Student: What surface of the target, the riboflavin biosynthesis protein RibT from Sinobaca, does this nanobody cover?

Target: MFMKFKPAQRKIAMGLLSYTPEEKSIKLLLETVQKYETESSWELFLWKEKEDIVGVIGIVNETENTVRLQHLCINPSYRGEGLGRKMVEVMQQRLQKNMVPSDAVKSFLESCQQEETQST

Starting nanobody: QVQLQESGGGLVQPGGSLRLSCAASGLISIFGSWSWYRQAPGKERELVATTTFYNGSTQYADSVKGRFTISRDNAKNTVSLQMNSLKPEDTAVYYCNLISSFVGKKTEYWGQGTQVTVSS

Co-folded model of the target and the binder:
């Protein structure tokens, strides 16, 4: 279930975002989180499974009908269960907008696609 | 419900070029894929080219490699097929195809087709 990111959750959000290959350093990670905190077009959502926050989706609103999928990160312990695909599909359905991937998420989306074809 | 509308077909001389376009109405999953198929009179429908939304990977039939280019504009929900160095053998009705996947359910959509005729 998605909940909107709040500054009080900064530490757990940074932990999840650190799985992004482009977020190589603490400095870059803080800059990214700061965009989600300060830029109105940048929105971050946390995914909760039961009582644990286990994933994060970051989007950038580009037009009325289009968002960019900027971050898609999942706790390694929850990978391989189709959660990444579910998070993306639920978010896109909730927003009712076309979703365009950033380069940062493409390899993870490939991983989500392979899990679908193997496990189902 | 997604609907597809092709355009850009016509009559062209051998060696000429055409650009086909297909526009979709409705929400398309980031895990979807576009394809172009063609069907010549008396022959089975064959795959010409495919591209995926999330990474833009492409696949082409051997008979069109190097001459045809599939491209997409996810913000406009369109896919195009640039057809260069056209041959009489490329004469066919060309169909736009979209596979869209939400919540693990794939739905396949077809356009009405557009005629391409390559003749002296």
């Amino acid at each position: 279930m998605f909940m909107k990111f709040k500054p009080a959750q900064r530490k757990i959000a940074m932990g999840l975002l650190s799985y992004t290959p482009e977020e190589k350093s603490i400095k870059l990670l803080l800059e990214t989180v700061q965009k989600y905190e300060t830029e109105s077009s940048w929105e971050l959502f946390l995914w909760k499974e039961k009582e644990d926050i286990v994933g994060v989706i970051g989007i950038v609103n580009e037009t009325e009908n289009t968002v960019r999928l900027q971050h898609l990160c999942i706790n390694p312990s929850y990978r391989g269960e189709g959660l990444g695909r579910k998070m993306v599909e639920v978010m896109q359905q909730r927003l009712q907008k076309n979703m365009v991937p950033s380069d940062a998420v493409k390899s993870f989306l490939e991983s989500c696609q392979q899990e679908e074809t193997q496990s189902t | 419900q997604v609907q597809l509308q092709e355009s850009g077909g016509g009559l062209v001389q051998p060696g000429g070029s055409l650009r086909l376009s297909c526009a979709a109405s409705g929400l398309i999953s980031i895990f979807g894929s576009w394809s172009w198929y063609r069907q010549a009179p008396g022959k089975e429908r064959e795959l010409v080219a495919t591209t995926t939304f999330y990474n833009g990977s492409t696949q082409y039939a051997d008979s069109v490699k190097g001459r045809f280019t599939i491209s997409r504009d996810n913000a406009k929900n369109t896919v195009s097929l640039q057809m260069n160095s056209l041959k009489p053998e490329d004469t066919a009705v060309y169909y736009c195809n979209l596979i869209s996947s939400f919540v693990g359910k794939k739905t396949e959509y077809w356009g009405q087709g557009t005629q391409v005729t390559v003749s002296s």

Tutor: Mainly the helical stretches around the target's Arg85 to Gln92 and Leu109 to Gln113, plus the loop and strand between them. Numbering is sequential along each chain, not an antibody scheme. All structures and binding outcomes here are computed predictions, not measurements.

Student: Could G26K with G104F give the binder a tighter hold?

Tutor: No, the predicted hold is looser, with no reliable pose. The binder's Gly26 in CDR1 has no steady contact, while its Gly104 backbone in CDR3 hydrogen-bonds to the target's Glu89. Losing glycine's flexibility could disturb either loop. We keep the starting design.

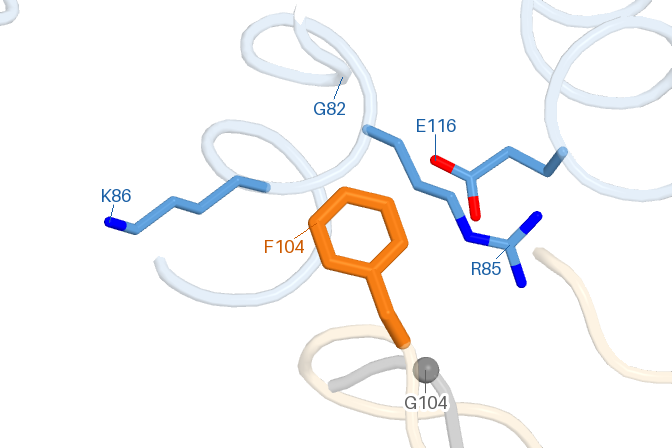
G104F near the target's Arg85 and Lys86, with the old side chain gray, the new one orange and target residues blue. Here and below, any dashes link polar atoms that lie close in one sampled model; the description keeps to bonds found in a majority of the models.

Student: Is S29T with Y54N bad news for binding?

Tutor: No, the prediction is neutral, so neither stays. In CDR2, Tyr54 rests against the target's Leu109, Glu110 and Gln113, whereas asparagine just hydrogen-bonds to Glu110. New packing by the binder's Phe53, and by Thr29 on the target's Glu89, may compensate.

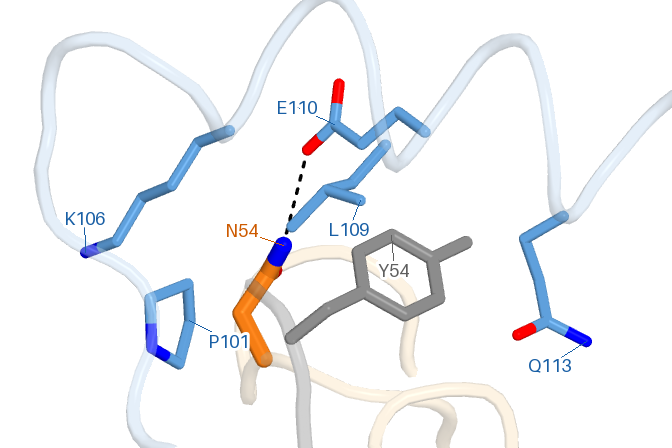
Y54N beside the target's Leu109, Glu110 and Gln113.

Student: I only have budget for improvements. Does I28V with S29D qualify?

Tutor: It doesn't; predicted binding is flat. Valine keeps position 28's backbone bond to the target's Gln92 and adds one to Asn98. Asp29 forms a salt bridge with the target's Arg85 but sits near negatively charged Glu89, perhaps cancelling the benefit.

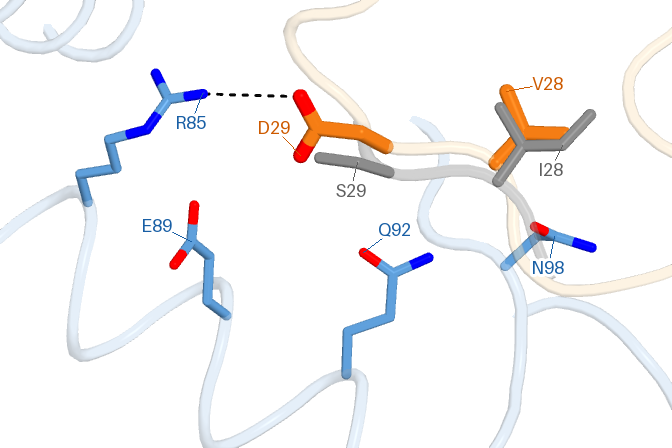
I28V and S29D with the target's Arg85, Glu89, Gln92 and Asn98.

Student: How does I30R affect the bound state?

Tutor: It is strongly destabilised in the model, with no dependable pose. The binder's Ile30 nestles against the target's Met99 and Pro101, its backbone bonding to Gln92. That greasy spot probably cannot accommodate a long, charged side chain.

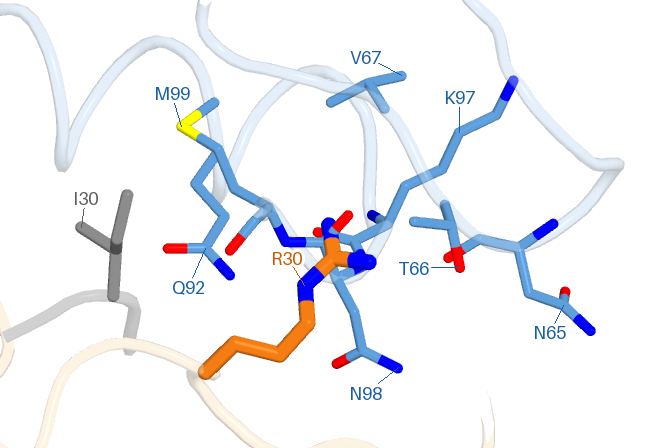
I30R laid onto the earlier pose, near the target's Gln92, Asn98 and Met99.

Student: Suppose W34M were present. Would this be a poorer binder?

Tutor: No, a better one by prediction, and it becomes the current lead. Neither side chain at this CDR1 position steadily touches the target, so contacts don't explain the gain.

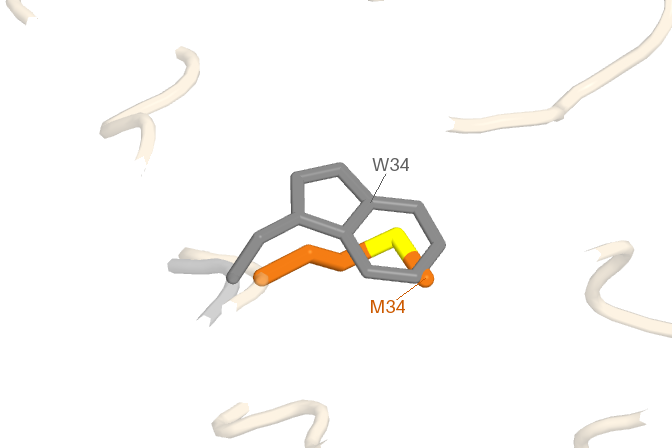
W34M, with no target residue close enough to draw.

Student: Could I30T with F53N tighten the current lead's hold?

Tutor: No, the predicted hold is far looser, and the pose uncertain. The binder's Phe53 only grazes the target's Pro101, so I suspect the smaller, more polar threonine replacing Ile30, though this mutant cannot separate them.

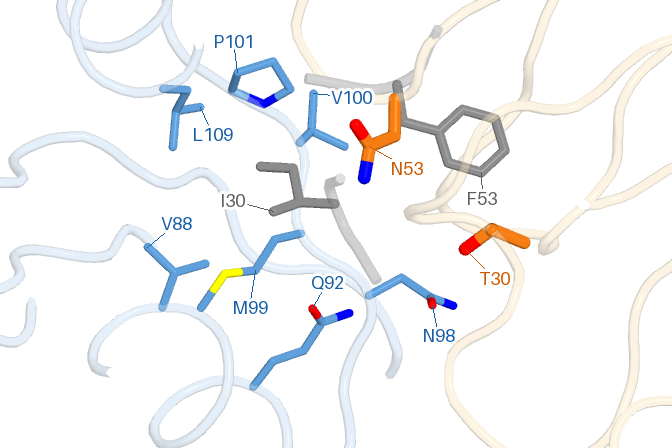
I30T and F53N laid onto the earlier pose, near the target's Met99, Pro101 and Leu109.

Student: Is S101D bad news?

Tutor: No, it's neutral news in the model, and is left behind. Ser101 in CDR3 hydrogen-bonds to the target's Arg85; aspartate makes a salt bridge and a backbone bond there. Shedding water from those charges may cost what pairing them earns.

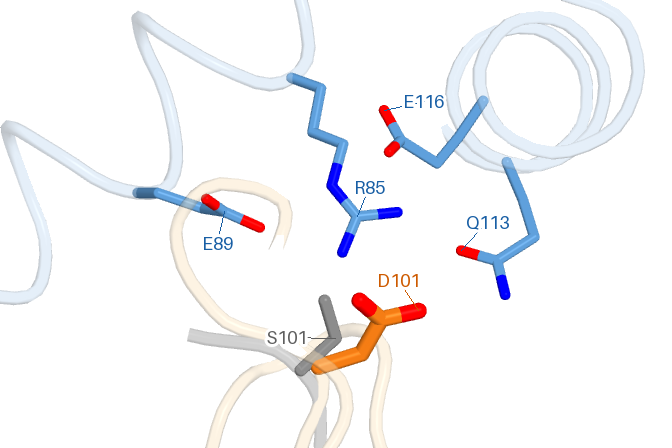
S101D with the target's Arg85, Glu89 and Glu116.

Student: Does L27W with V103L earn a place in my budget?

Tutor: It does; predicted binding goes up, making this the current lead. Leu27 in CDR1 lies against the target's Gln92, Gln96 and Lys97. Tryptophan also reaches Gln93 and Asn98 and hydrogen-bonds to Gln96, its broad ring plausibly suiting these long polar side chains. Leu103 keeps valine's backbone bond to the target's Glu89 and adds packing there. Either substitution could be responsible.

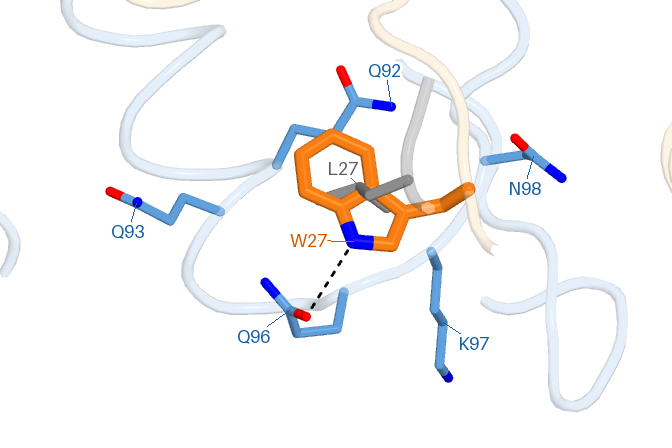
L27W with the target's Gln92, Gln93, Gln96, Lys97 and Asn98.

Student: How would you characterise the impact of F31W with F53W?

Tutor: The modelled bound state is essentially unaltered, so the current lead stands. Phe31 in CDR1 sits against the target's Arg85, Val88, Glu89, Leu109 and Cys112. Tryptophan keeps these, reaches Gln113 and hydrogen-bonds to Glu89, while Trp53 remains peripheral. Lost framework bonds to the target's Thr66 and Asn98 may offset that.

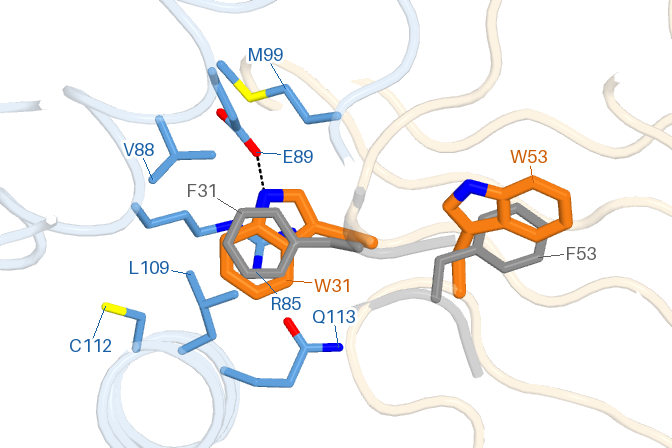
F31W and F53W with the target's Val88, Glu89, Met99, Leu109 and Cys112.

Student: Suppose I30D and Y54L were present. Would binding be poorer?

Tutor: Yes, far poorer in the prediction, with no trustworthy pose. Leucine cannot make the hydrogen bond Tyr54 now offers the target's Glu110. But replacing that tyrosine was tolerated earlier, so the likelier cause is aspartate's charge against the target's Met99 and Pro101.

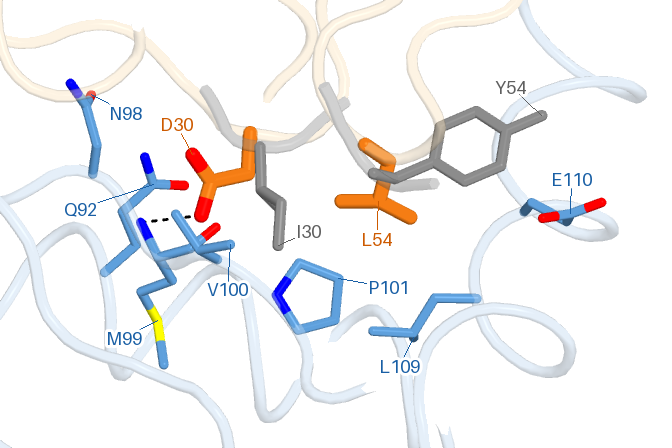
I30D and Y54L near the target's Met99, Pro101, Leu109 and Glu110.

Student: Could W27N with Y54I give a tighter hold?

Tutor: No, a looser one is predicted. Asn27 still bonds to the target's Gln96 but gives up the ring's wider packing. Ile54 keeps the target's Leu109 and Gln113 but loses Glu110, and framework bonds to Thr66 and Asn98 disappear. Either substitution may contribute.

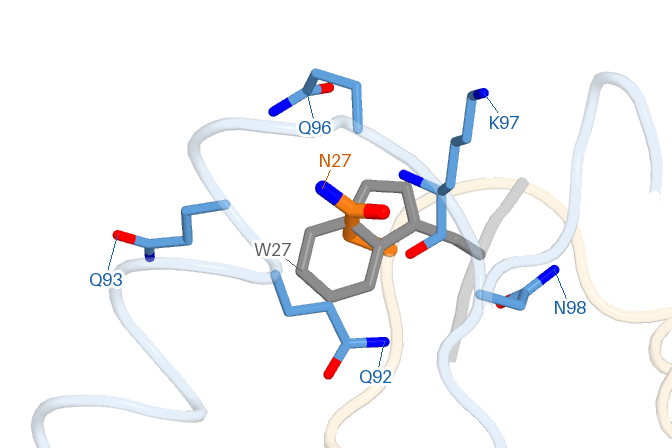
W27N with the target's Gln92, Gln96, Lys97 and Asn98.

Student: Is N55D bad news for binding?

Tutor: No, it is predicted to be neutral, and isn't kept. Asn55 in CDR2 only brushes the target. Aspartate leans on the target's Lys106 and bonds to it through the backbone, but forms no salt bridge.

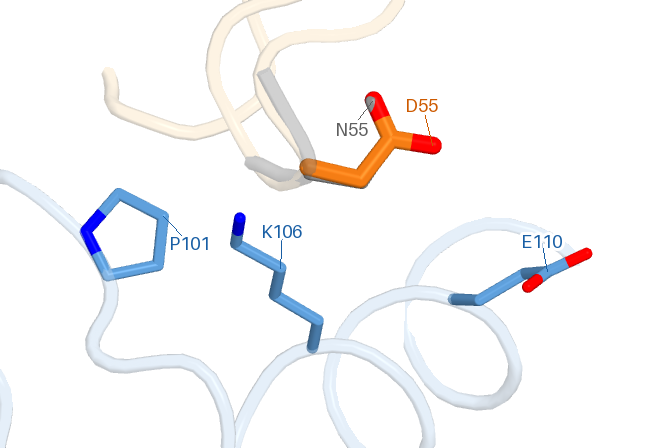
N55D with the target's Pro101, Lys106 and Glu110.

Student: Does S29N with S101W qualify for my budget?

Tutor: It doesn't; predicted binding goes down. Position 29 stays marginal, while Trp101 trades serine's hydrogen bonds to the target's Arg85 for packing. The binder's Leu103 also stops packing against the target's Glu89. Bulk at 101 is my suspect, though it isn't tested alone.

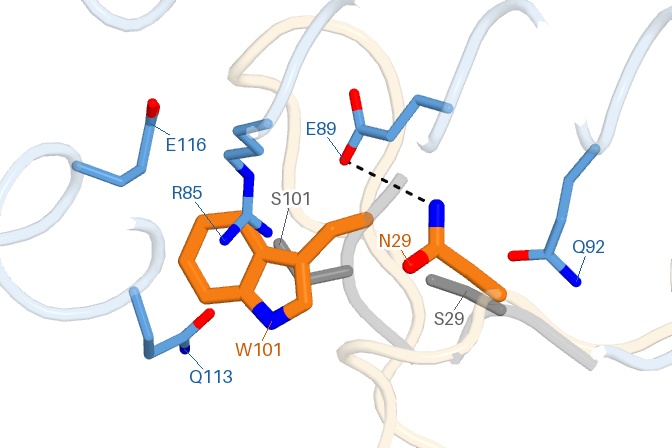
S101W and S29N with the target's Arg85, Glu89 and Gln92.

Student: What do G26L and F31R do to the bound state?

Tutor: They destabilise it severely in the model, leaving no convincing pose. Gly26 only skims the target's Asn98, though its flexibility may matter. Arginine at 31 would plausibly put a charge against the target's hydrophobic Val88 and Leu109, beside positive Arg85.

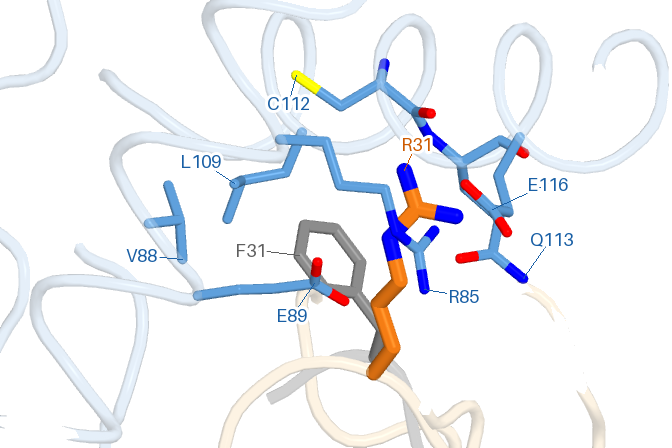
F31R laid onto the earlier pose, near the target's Arg85, Val88, Leu109 and Cys112.

Student: Suppose T52R were present. Would this be a poorer binder?

Tutor: No, it is expected to be about as good, so the current lead stays. Neither residue at this CDR2 position makes steady contact with the target.

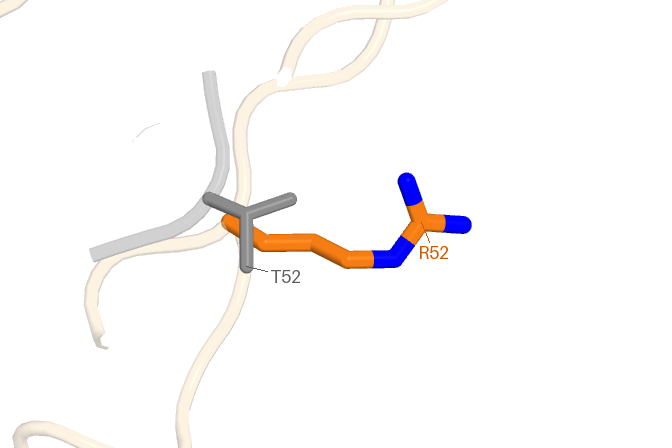
T52R, with no target residue close enough to draw.

Student: Could S29T with T107S tighten the hold?

Tutor: Yes, the predicted hold is tighter, and both carry forward. Thr29, like serine, only grazes the target's Gln92, and position 107 in CDR3 has no steady contact before or after. The contacts leave this gain unexplained.

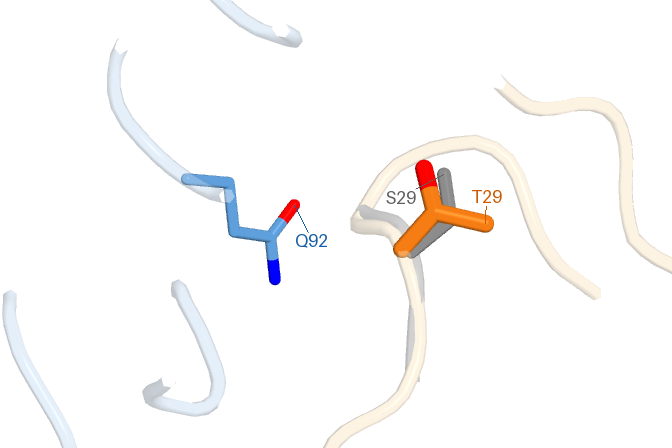
S29T beside the target's Gln92.

Student: Which design comes out best overall?

Tutor: That last mutant, carrying L27W, S29T, W34M, V103L and T107S. It is predicted to bind far better than the start, with a confidently modelled interface.

Final nanobody: QVQLQESGGGLVQPGGSLRLSCAASGWITIFGSMSWYRQAPGKERELVATTTFYNGSTQYADSVKGRFTISRDNAKNTVSLQMNSLKPEDTAVYYCNLISSFLGKKSEYWGQGTQVTVSS

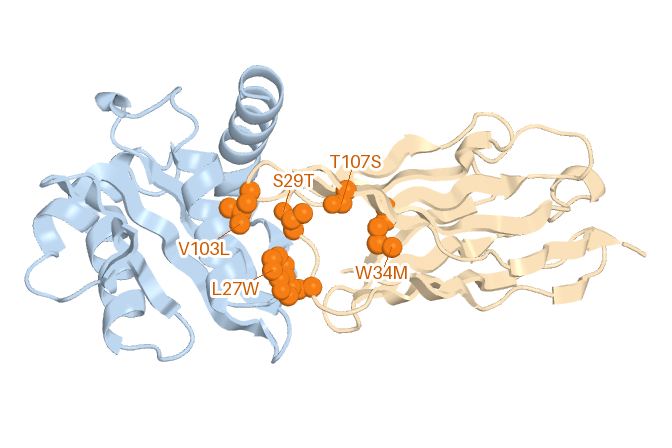
The final complex, with the target pale blue, the binder pale orange and side chains differing from the start as orange spheres.

Student: So what does this target want from a binder?

Tutor: The predictions favor a hydrophobic centre in CDR1: isoleucine at 30 against the target's Met99 and Pro101, and an aromatic ring at 31 against Val88, Leu109 and Cys112. Around it, they favor tryptophan at 27 across the target's Gln92 to Asn98, a small polar residue at 101 facing Arg85, and leucine at 103 against Glu89. The binder's Tyr54 covers the target's Leu109 to Gln113 but seems more replaceable. Backbone bonds from 28 and 30 to the target's Gln92, and framework bonds around Asn98, complete the interface.

They disfavor polar or charged side chains at 30 and, on evidence from paired substitutions, arginine at 31, bulk at 101 and replacing the glycines at 26 and 104. Added salt bridges to the target's Arg85 bring no predicted gain.